# Shaping a minibinder against a bacterial methyltransferase-family protein

The target is a bacterial protein annotated as containing the DNA-binding domain of a methylated-DNA-[protein]-cysteine S-methyltransferase.

Target sequence: MSIESSPVPLNKTARIEAIIALIPAGRVVSYGQVADLAGLPGRARLVGKVLRETDKVLPWHRVLGAAGTISLPKGSPSFAEQTGRLQREGVVVIGGRVRMKEWQWQPDLAELLFLLPF

The binder is a helical miniprotein of 74 residues.

Starting sequence: HPSRRERRRALREARRQFREEAERRARSPAEAREYMRLFDELAARLPAKAVWLDRVSPDPPETLRRYFEKVAAQ

Folding the sequences together gives this model.
């Protein structure tokens, strides 16, 4: 029952965090897809801001640019960390890019409706 | 923070759009009425989710039907 205690009109940050928390291991999403699922079409940049600022433990590594790109500087420790996390989940990463057609999460919307706190 | 008035307007608009889709999808007037009953049940329990459903689903009546199947299976 519990999550019904917050069916308030959740702020944009909480909606984005809730979607990201549900991305399965071995799947990826674009920033735009997260925004769409959060009911915030066109707000892909806000998703990036939320990920940079959140204090929640989220599968941030599963969120990529629209072309399947890791948006971090090549050669940086953060780039290597994201690549490594994806690879440990079985995601093929080549040249800092993931084939979105093959790896993009296609959520069951009825399941999301059931699970989301908003 | 959306006001109470804004939330009511969003819910009314979501209901209107949902009704149009339910009527297009329904094979009979009875099926359309069932879709609306399910929408109203969701909206009574979880108004924010009714607005979400309308904004994100490509087939809101089907998504809603499957949602209530999950609720019934609890």
């Amino acid at each position: 029952m519990s999550i019904e205690s917050s069916p308030v009109p959740l702020n944009k940050t909480a909606r984005i965090e809730a979607i990201i928390a549900l991305i399965p291991a071995g799947r990826v999403v674009s920033y735009g897809q997260v925004a769409d699922l959060a009911g915030l079409p066109g707000r892909a940049r806000l998703v990036g801001k939320v990920l940079r600022e959140t204090d929640k433990v989220l599968p941030w590594h599963r969120v990529l640019g629209a072309a399947g790109t890791i948006s971090l500087p090549k050669g940086s420790p953060s780039f290597a960390e994201q690549t490594g996390r994806l690879q440990r989940e079985g995601v093929v990463v080549i040249g800092g890019r993931v084939r979105m057609k093959e790896w993009q999460w296609q959520p069951d919307l009825a399941e999301l409706l059931f699970l989301l706190p908003f | 923070h959306p006001s109470r008035r804004e939330r009511r307007r969003a819910l009314r608009e979501a209901r209107r759009q949902f009704r149009e889709e339910a009527e297009r999808r329904a094979r009979s007037p009875a099926e359309a009425r069932e879709y609306m009953r399910l929408f109203d049940e969701l909206a009574a329990r979880l108004p924010a989710k009714a607005v979400w459903l309308d904004r994100v689903s490509p087939d809101p009546p089907e998504t809603l039907r499957r949602y209530f199947e999950k609720v019934a299976a609890q």

The site centers on the target's C-terminal region, where a helix presents Leu109, Ala110, Glu111, Leu112, Leu113 and Phe114, and flanking loops supply Asp108, Leu116 and Phe118. Target Arg15 and the stretch from Asp36 to Gly39 complete it.

All structures and binding effects here are computed predictions, with no experimental measurements behind them. Each step makes one change to the best design so far and is compared with that design.

## Helix 3 and its surroundings

Step 1. What happens when binder Ser57, in the loop after helix 3, changes to Phe?

Result: The variant is a much poorer predicted binder, and Ser57 stays. Serine only grazes target Leu109, and with phenylalanine the binder cannot be placed reliably on the target. An aromatic ring might seem a natural partner for leucine, but this loop may have no room for one.

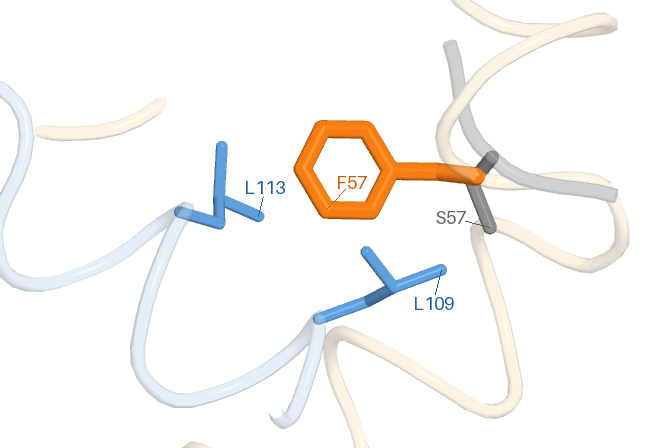
Ser57 to Phe, with the old side chain in gray, the new one in orange, and target Leu109 and Leu113 in blue. These views use one predicted model apiece and draw its polar contacts as dashes; the text follows the consensus of the predictions, so the two can differ.

Step 2. How does the binder respond to Lys49 to Arg in helix 3?

Result: This change is predicted to be strongly deleterious, so lysine remains. Lys49 hydrogen-bonds to the backbone of target Leu113 and Leu116 while lying against Leu113 and Phe118. With arginine, no dependable binding arrangement emerges. The charge is the same, which suggests that the broad guanidinium group fits poorly where lysine's compact amino group meets the backbone.

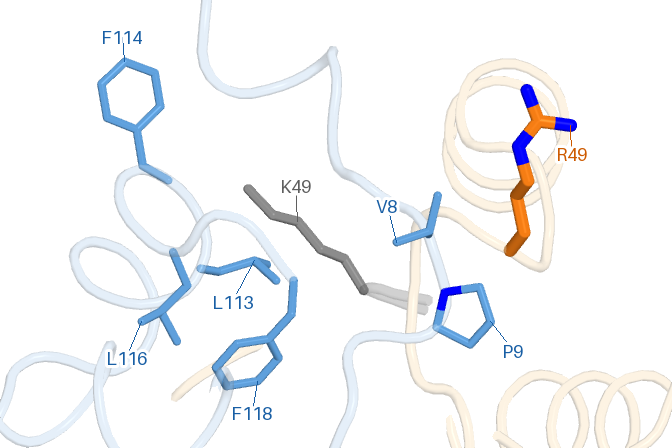
Lys49 to Arg, with the variant laid onto the earlier pose beside target Leu113, Phe114, Leu116 and Phe118.

Step 3. What does Leu46 to Ser do in the binder loop before helix 3?

Result: It gives a much better predicted binder, and Ser46 is carried forward. Leucine has no lasting contact with the target, whereas serine hydrogen-bonds to the backbone of target Phe118. Binder Lys49 also gains packing against target Leu116. A small polar residue here plausibly helps secure the very end of the target chain.

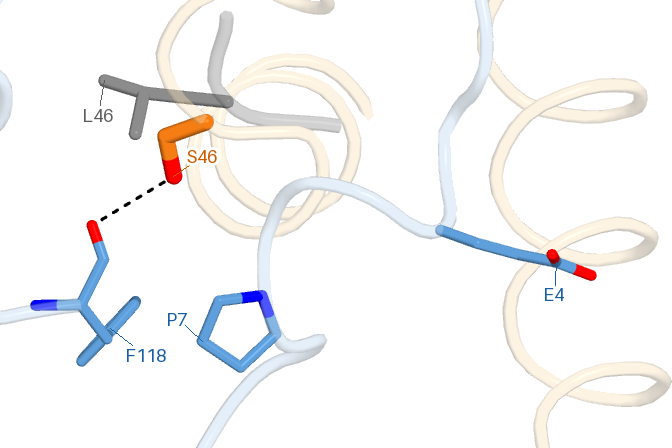
Leu46 to Ser, shown with target Glu4, Pro7 and Phe118.

Step 4. What follows from Ala44 to Ser in binder helix 2?

Result: The change is predicted to be neutral, and Ala44 stays. Neither residue engages the target steadily, so the added hydroxyl appears to have no partner across the interface.

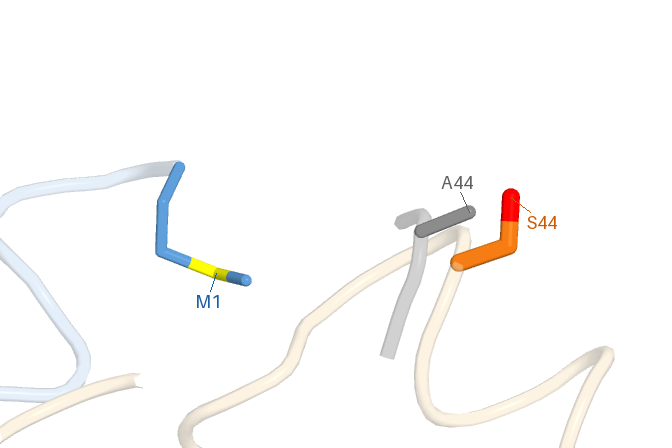
Ala44 to Ser, shown with target Met1.

## Helix 4, the adjoining loop and the interface rim

Step 5. How does Thr63 to Tyr in binder helix 4 fare?

Result: Tyrosine makes a far poorer predicted binder and is set aside. Thr63 rests against target Leu109 and Ala110, at the start of the target's C-terminal helix. The variant's placement is too uncertain to assign contacts, but a long aromatic side chain may prevent the close approach that threonine allows.

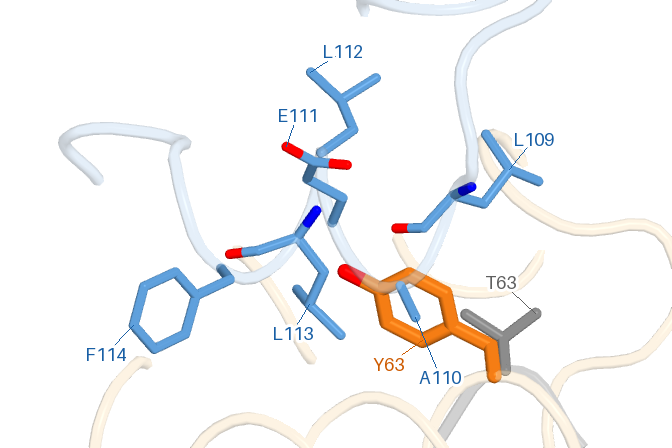
Thr63 to Tyr, with the variant laid onto the earlier pose beside target Leu109 through Phe114.

Step 6. What is the effect of Arg55 to Val in binder helix 3?

Result: The predicted effect is neutral, and Arg55 remains. In the best design so far, arginine only brushes target Gly39. Valine packs against that glycine, and binder His1 picks up contact with target Asn11. These additions at the rim seem to offer little net advantage.

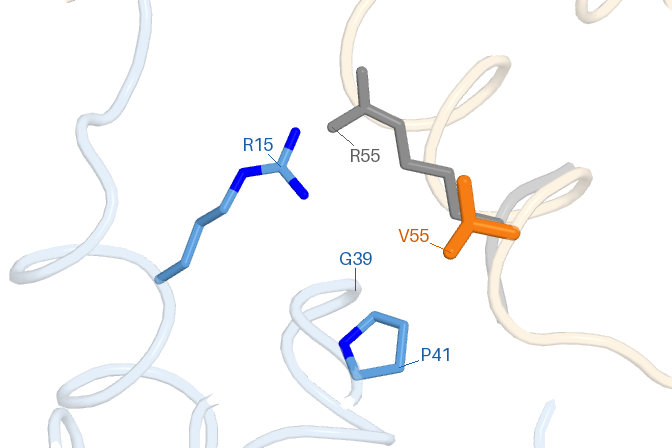
Arg55 to Val, shown with target Arg15, Gly39 and Pro41.

Step 7. What comes of Ala48 to Phe, early in binder helix 3?

Result: The change is predicted to be deleterious, so alanine is kept. Ala48 sits against target Pro9, while phenylalanine meets target Arg15 and Phe118 instead. Both can be good partners for an aromatic ring, but its bulk may disturb the way neighboring binder residues hold the target's tail.

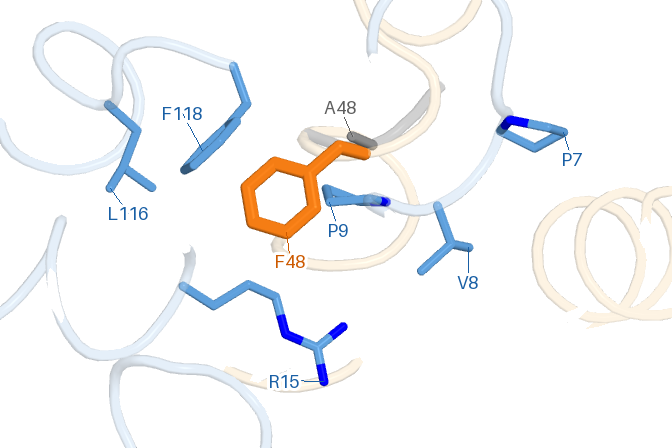
Ala48 to Phe, with target residues including Pro9, Arg15, Leu116 and Phe118.

Step 8. How does Arg8 to Asn in binder helix 1 compare?

Result: It is an equally good predicted binder, or nearly so, and Arg8 stays. Neither side chain keeps contact with the target, which suggests that this positive charge contributes little to the interface.

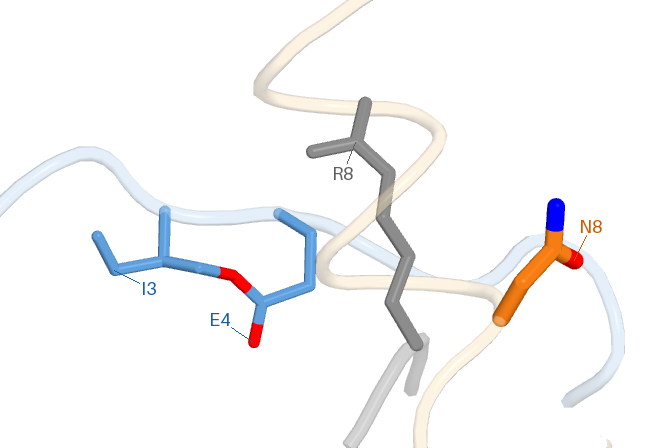
Arg8 to Asn, shown with target Ile3 and Glu4.

Step 9. What happens with Lys70 to Arg in binder helix 4?

Result: The exchange is predicted to be neutral and is not adopted. In the best design so far, lysine forms a salt bridge with target Asp108 and lies against Ala110 and Glu111. Arginine moves the salt bridge to target Glu111 and leans on Glu111 and Phe114. The two arrangements appear to be of similar worth.

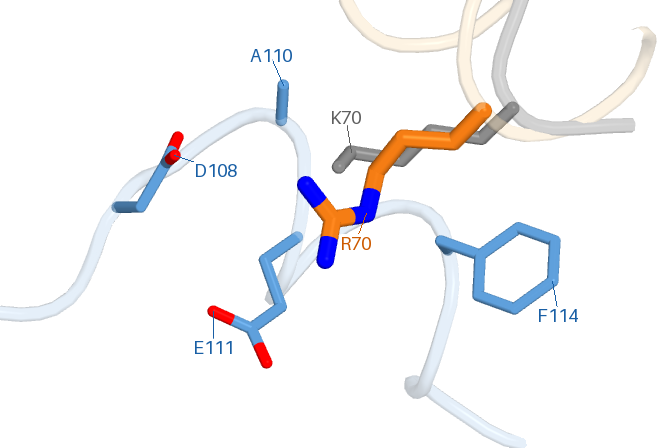
Lys70 to Arg, shown with target Asp108, Ala110, Glu111 and Phe114.

Step 10. What does Ser57 to Gln do in the loop joining binder helices 3 and 4?

Result: Glutamine is predicted to be strongly deleterious, and serine again stays. The light touch on target Leu109 disappears. Binder Trp52 also loses its packing against Leu109, which binder Val56 now contacts. Since both an aromatic and a polar replacement fare badly, serine's small size or its influence on loop shape probably matters more than its direct contact.

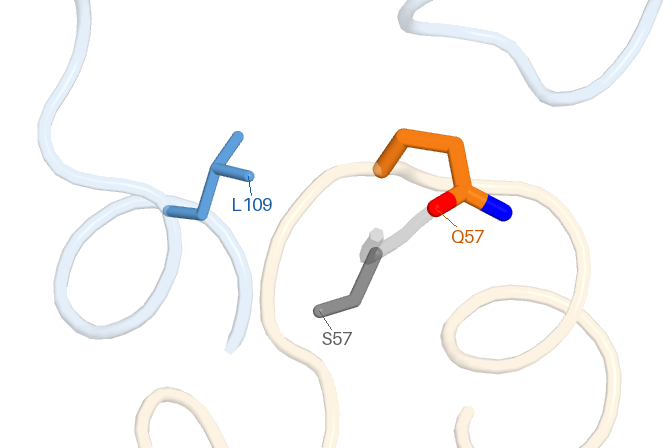
Ser57 to Gln, shown with target Leu109.

Step 11. How does the binder respond to Lys70 to Ile in helix 4?

Result: The variant is a better predicted binder, and Ile70 joins Ser46 in the best design so far. Isoleucine gives up the salt bridge to target Asp108, keeps contact with Ala110 and Glu111, and adds Phe114. Arginine also reaches Phe114 without a predicted benefit, so that contact alone is not the explanation. A branched, uncharged side chain probably suits this largely nonpolar patch better, as it has no charge to strip of water.

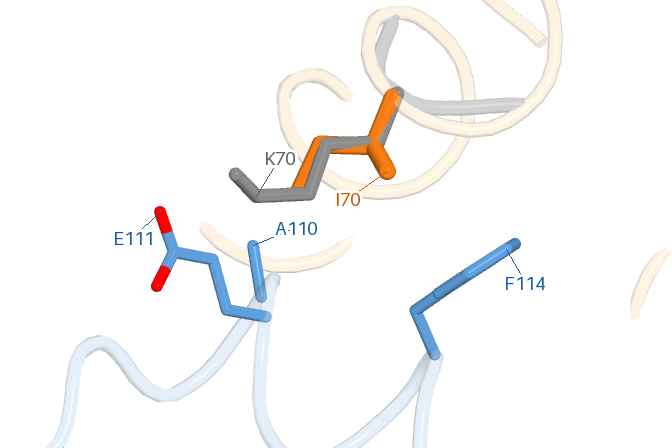
Lys70 to Ile, with the old binder laid onto the new pose beside target Ala110, Glu111 and Phe114.

## The hydrophobic face

Step 12. What is the effect of Tyr67 to Gly in binder helix 4?

Result: Glycine is predicted to be deleterious, and Tyr67 is retained. The tyrosine ring covers target Leu113 and Phe114, whereas glycine only skims Ala110 and Phe114. Binder Leu42 now packs against target Leu113 and Phe114, and a backbone hydrogen bond from binder Lys49 switches from target Phe114 to Phe118. Meanwhile, binder Ser46 loses its hydrogen bond to Phe118, and binder Ala48 loses its packing there. The rearrangement apparently cannot replace the ring, and glycine may also loosen the helix.

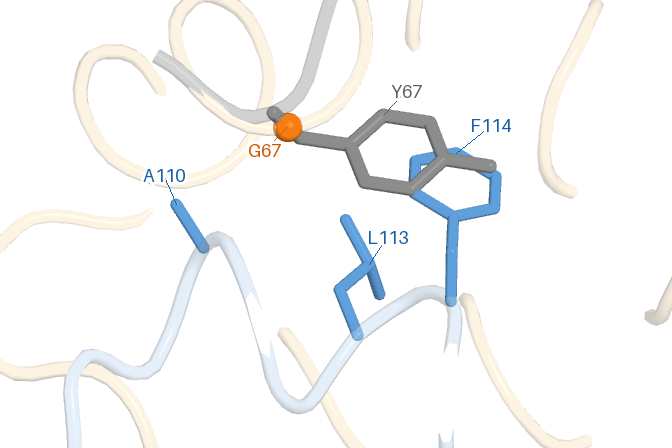
Tyr67 to Gly, shown with target Ala110, Leu113 and Phe114.

Step 13. What follows from Val56 to Glu in binder helix 3?

Result: This yields a poorer predicted binder, so valine stays. Val56 makes a nonpolar contact with target Leu37. Glutamate lies against target Asp36 instead, bringing negative charges together. Elsewhere, binder Ala48 loses contact with target Phe118, and binder Arg55 no longer sits by target Arg15 or against Gly39. Repulsion from Asp36 and the lost hydrophobic packing are the likely costs.

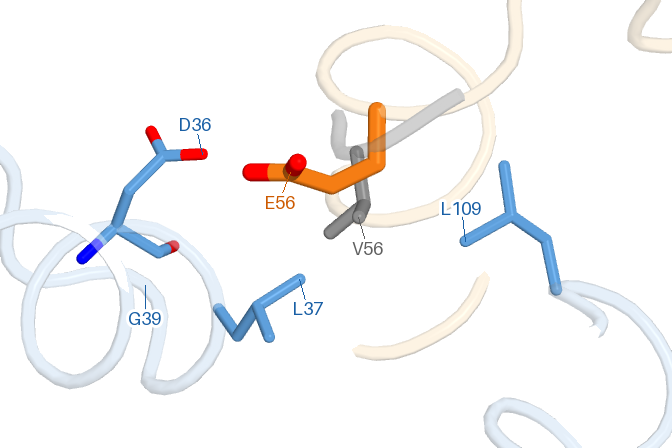
Val56 to Glu, shown with target Asp36, Leu37, Gly39 and Leu109.

Step 14. How does Tyr67 to Val in binder helix 4 fare?

Result: The change is predicted to be deleterious and is dropped. Valine keeps tyrosine's partners, target Leu113 and Phe114, and adds Ala110, but the binder shifts on the target and its Arg55 comes away from target Gly39. Together with the glycine variant, this suggests that the ring's reach and broad surface matter. A shorter side chain can touch the same residues without filling the same space.

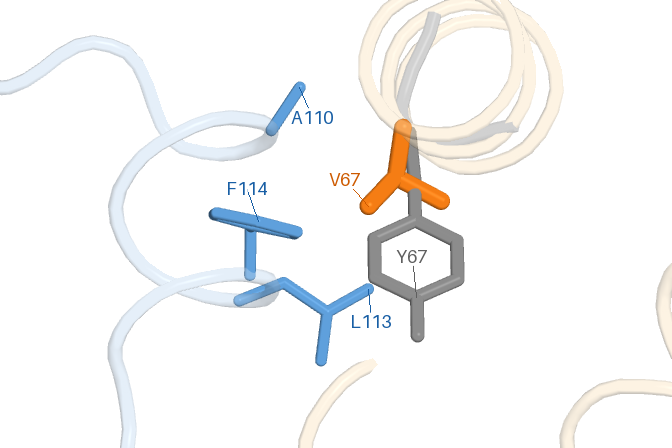
Tyr67 to Val, with the old binder laid onto the new pose beside target Ala110, Leu113 and Phe114.

Step 15. What comes of Leu42 to Glu in binder helix 2?

Result: The design becomes a poorer predicted binder, and Leu42 is kept. Leucine makes only glancing contact with target Leu113, and glutamate makes none that persists. Binder Tyr67 gains contact with target Ala110, but binder Lys49 loses its hydrogen bonds to the backbone of target Phe114 and Leu116, and binder Ala48 parts from target Phe118. Leucine may support the interface from just behind it, a role that a charged group would fill poorly.

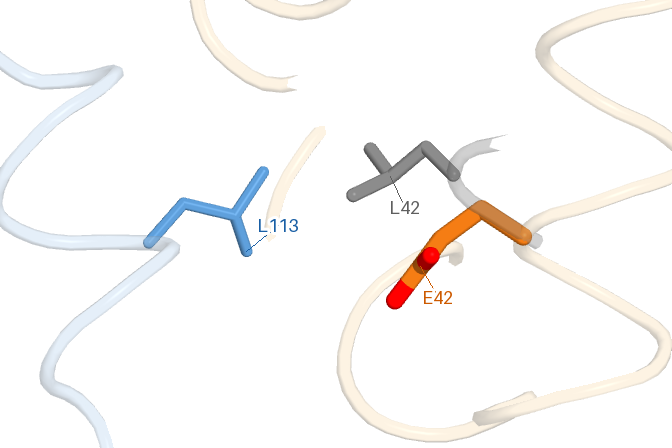
Leu42 to Glu, shown with target Leu113.

## The binder's N-terminal edge

Step 16. What does Pro2 to Ala do at the start of binder helix 1?

Result: It is predicted to be neutral, and proline remains. Although Pro2 touches target Pro9 in the starting design, it has no steady partner in the best design so far, and alanine finds none. Binder Arg55 loses its packing on target Gly39 at no evident cost, which suggests that this contact is minor.

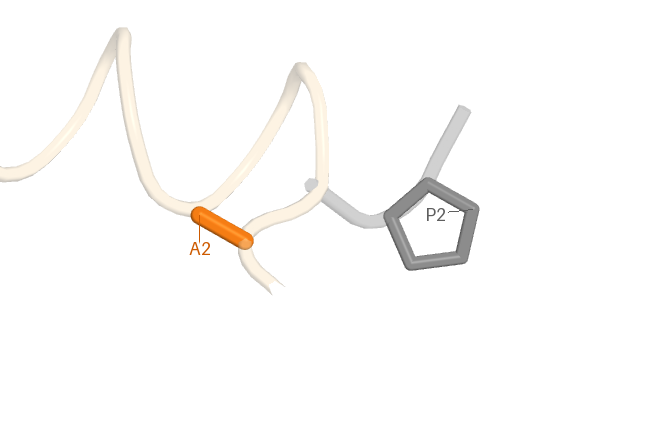
Pro2 to Ala, with the old binder laid onto the new pose and no target residue near enough to draw.

Step 17. How does Ser3 to Val in binder helix 1 compare?

Result: The variant is neither a better nor a poorer predicted binder, so Ser3 stays. Neither residue holds a contact with the target, and valine's extra nonpolar surface seems to go unused.

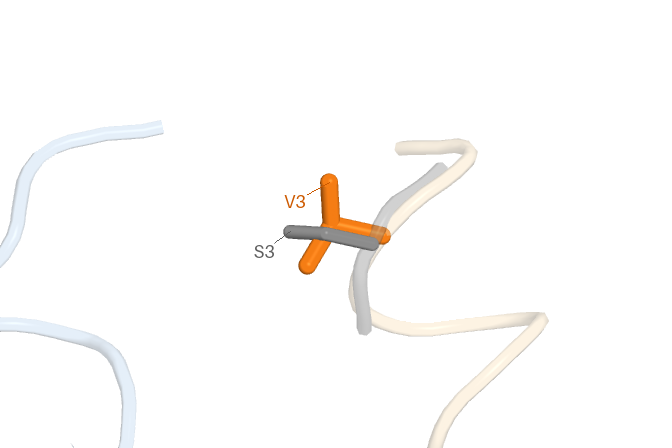
Ser3 to Val, with the old binder laid onto the new pose and no target residue within drawing range.

Step 18. What happens with Glu6 to Arg in binder helix 1?

Result: The charge reversal is predicted to be neutral, and Glu6 is retained. Neither side chain has a lasting target partner, which probably explains why the sign of the charge matters little.

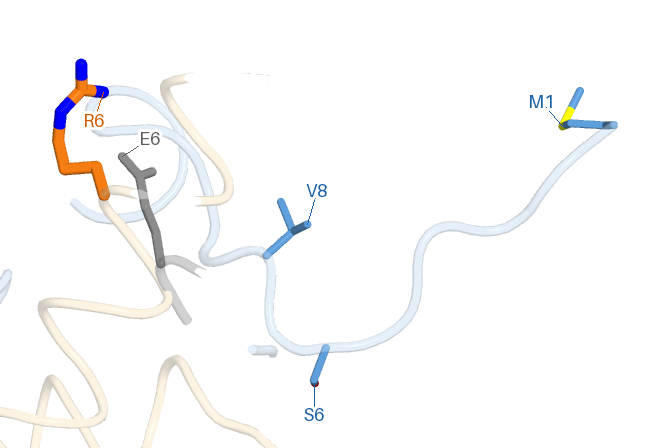
Glu6 to Arg, shown with target Met1, Ser6 and Val8.

## The whole interface

The best design overall combines Leu46 to Ser with Lys70 to Ile. It is a much better predicted binder than the start, and its interface is modelled with confidence.

Final sequence: HPSRRERRRALREARRQFREEAERRARSPAEAREYMRLFDELAARSPAKAVWLDRVSPDPPETLRRYFEIVAAQ

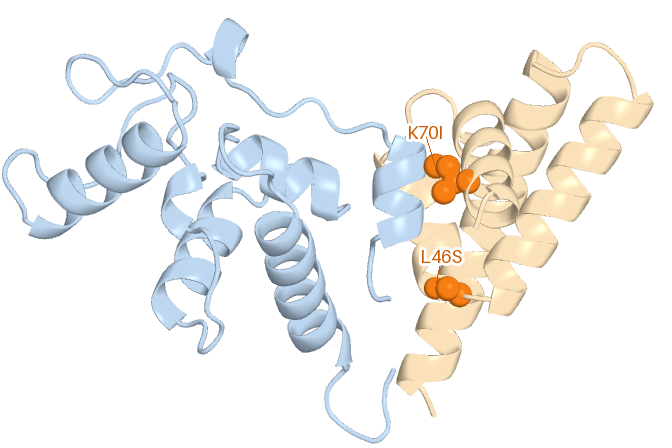
The final complex, with the target in pale blue, the binder in pale orange, and the changed side chains, Ser46 and Ile70, as orange spheres.

The predictions favor a binder that covers the target's hydrophobic C-terminal helix and hydrogen-bonds to the backbone at its end and along the tail. Binder Trp52, which is not varied here, lies among target Leu109, Leu112, Leu113, Leu116 and Phe118 and hydrogen-bonds to the backbone of Leu37. Binder Lys49 bonds to the backbone of target Leu113, Phe114 and Leu116, and binder Ser46 to that of Phe118.

On binder helix 4, the favored side chains are a compact threonine at 63, an aromatic ring at 67 and a branched hydrophobic group at 70. Binder Arg66 pairs with target Asp108, and binder Val71 and Gln74 rest on target Phe114, though these positions go untested. Elsewhere in the binder, the predictions prefer nonpolar residues at 42 and 56 and small ones at 48 and 57.

They disfavor added bulk at binder positions 48, 57 and 63, arginine at 49, glutamate at 42 or 56, and loss of the ring at 67. The changes tried in helix 1 and at positions 44 and 55 leave predicted binding about the same.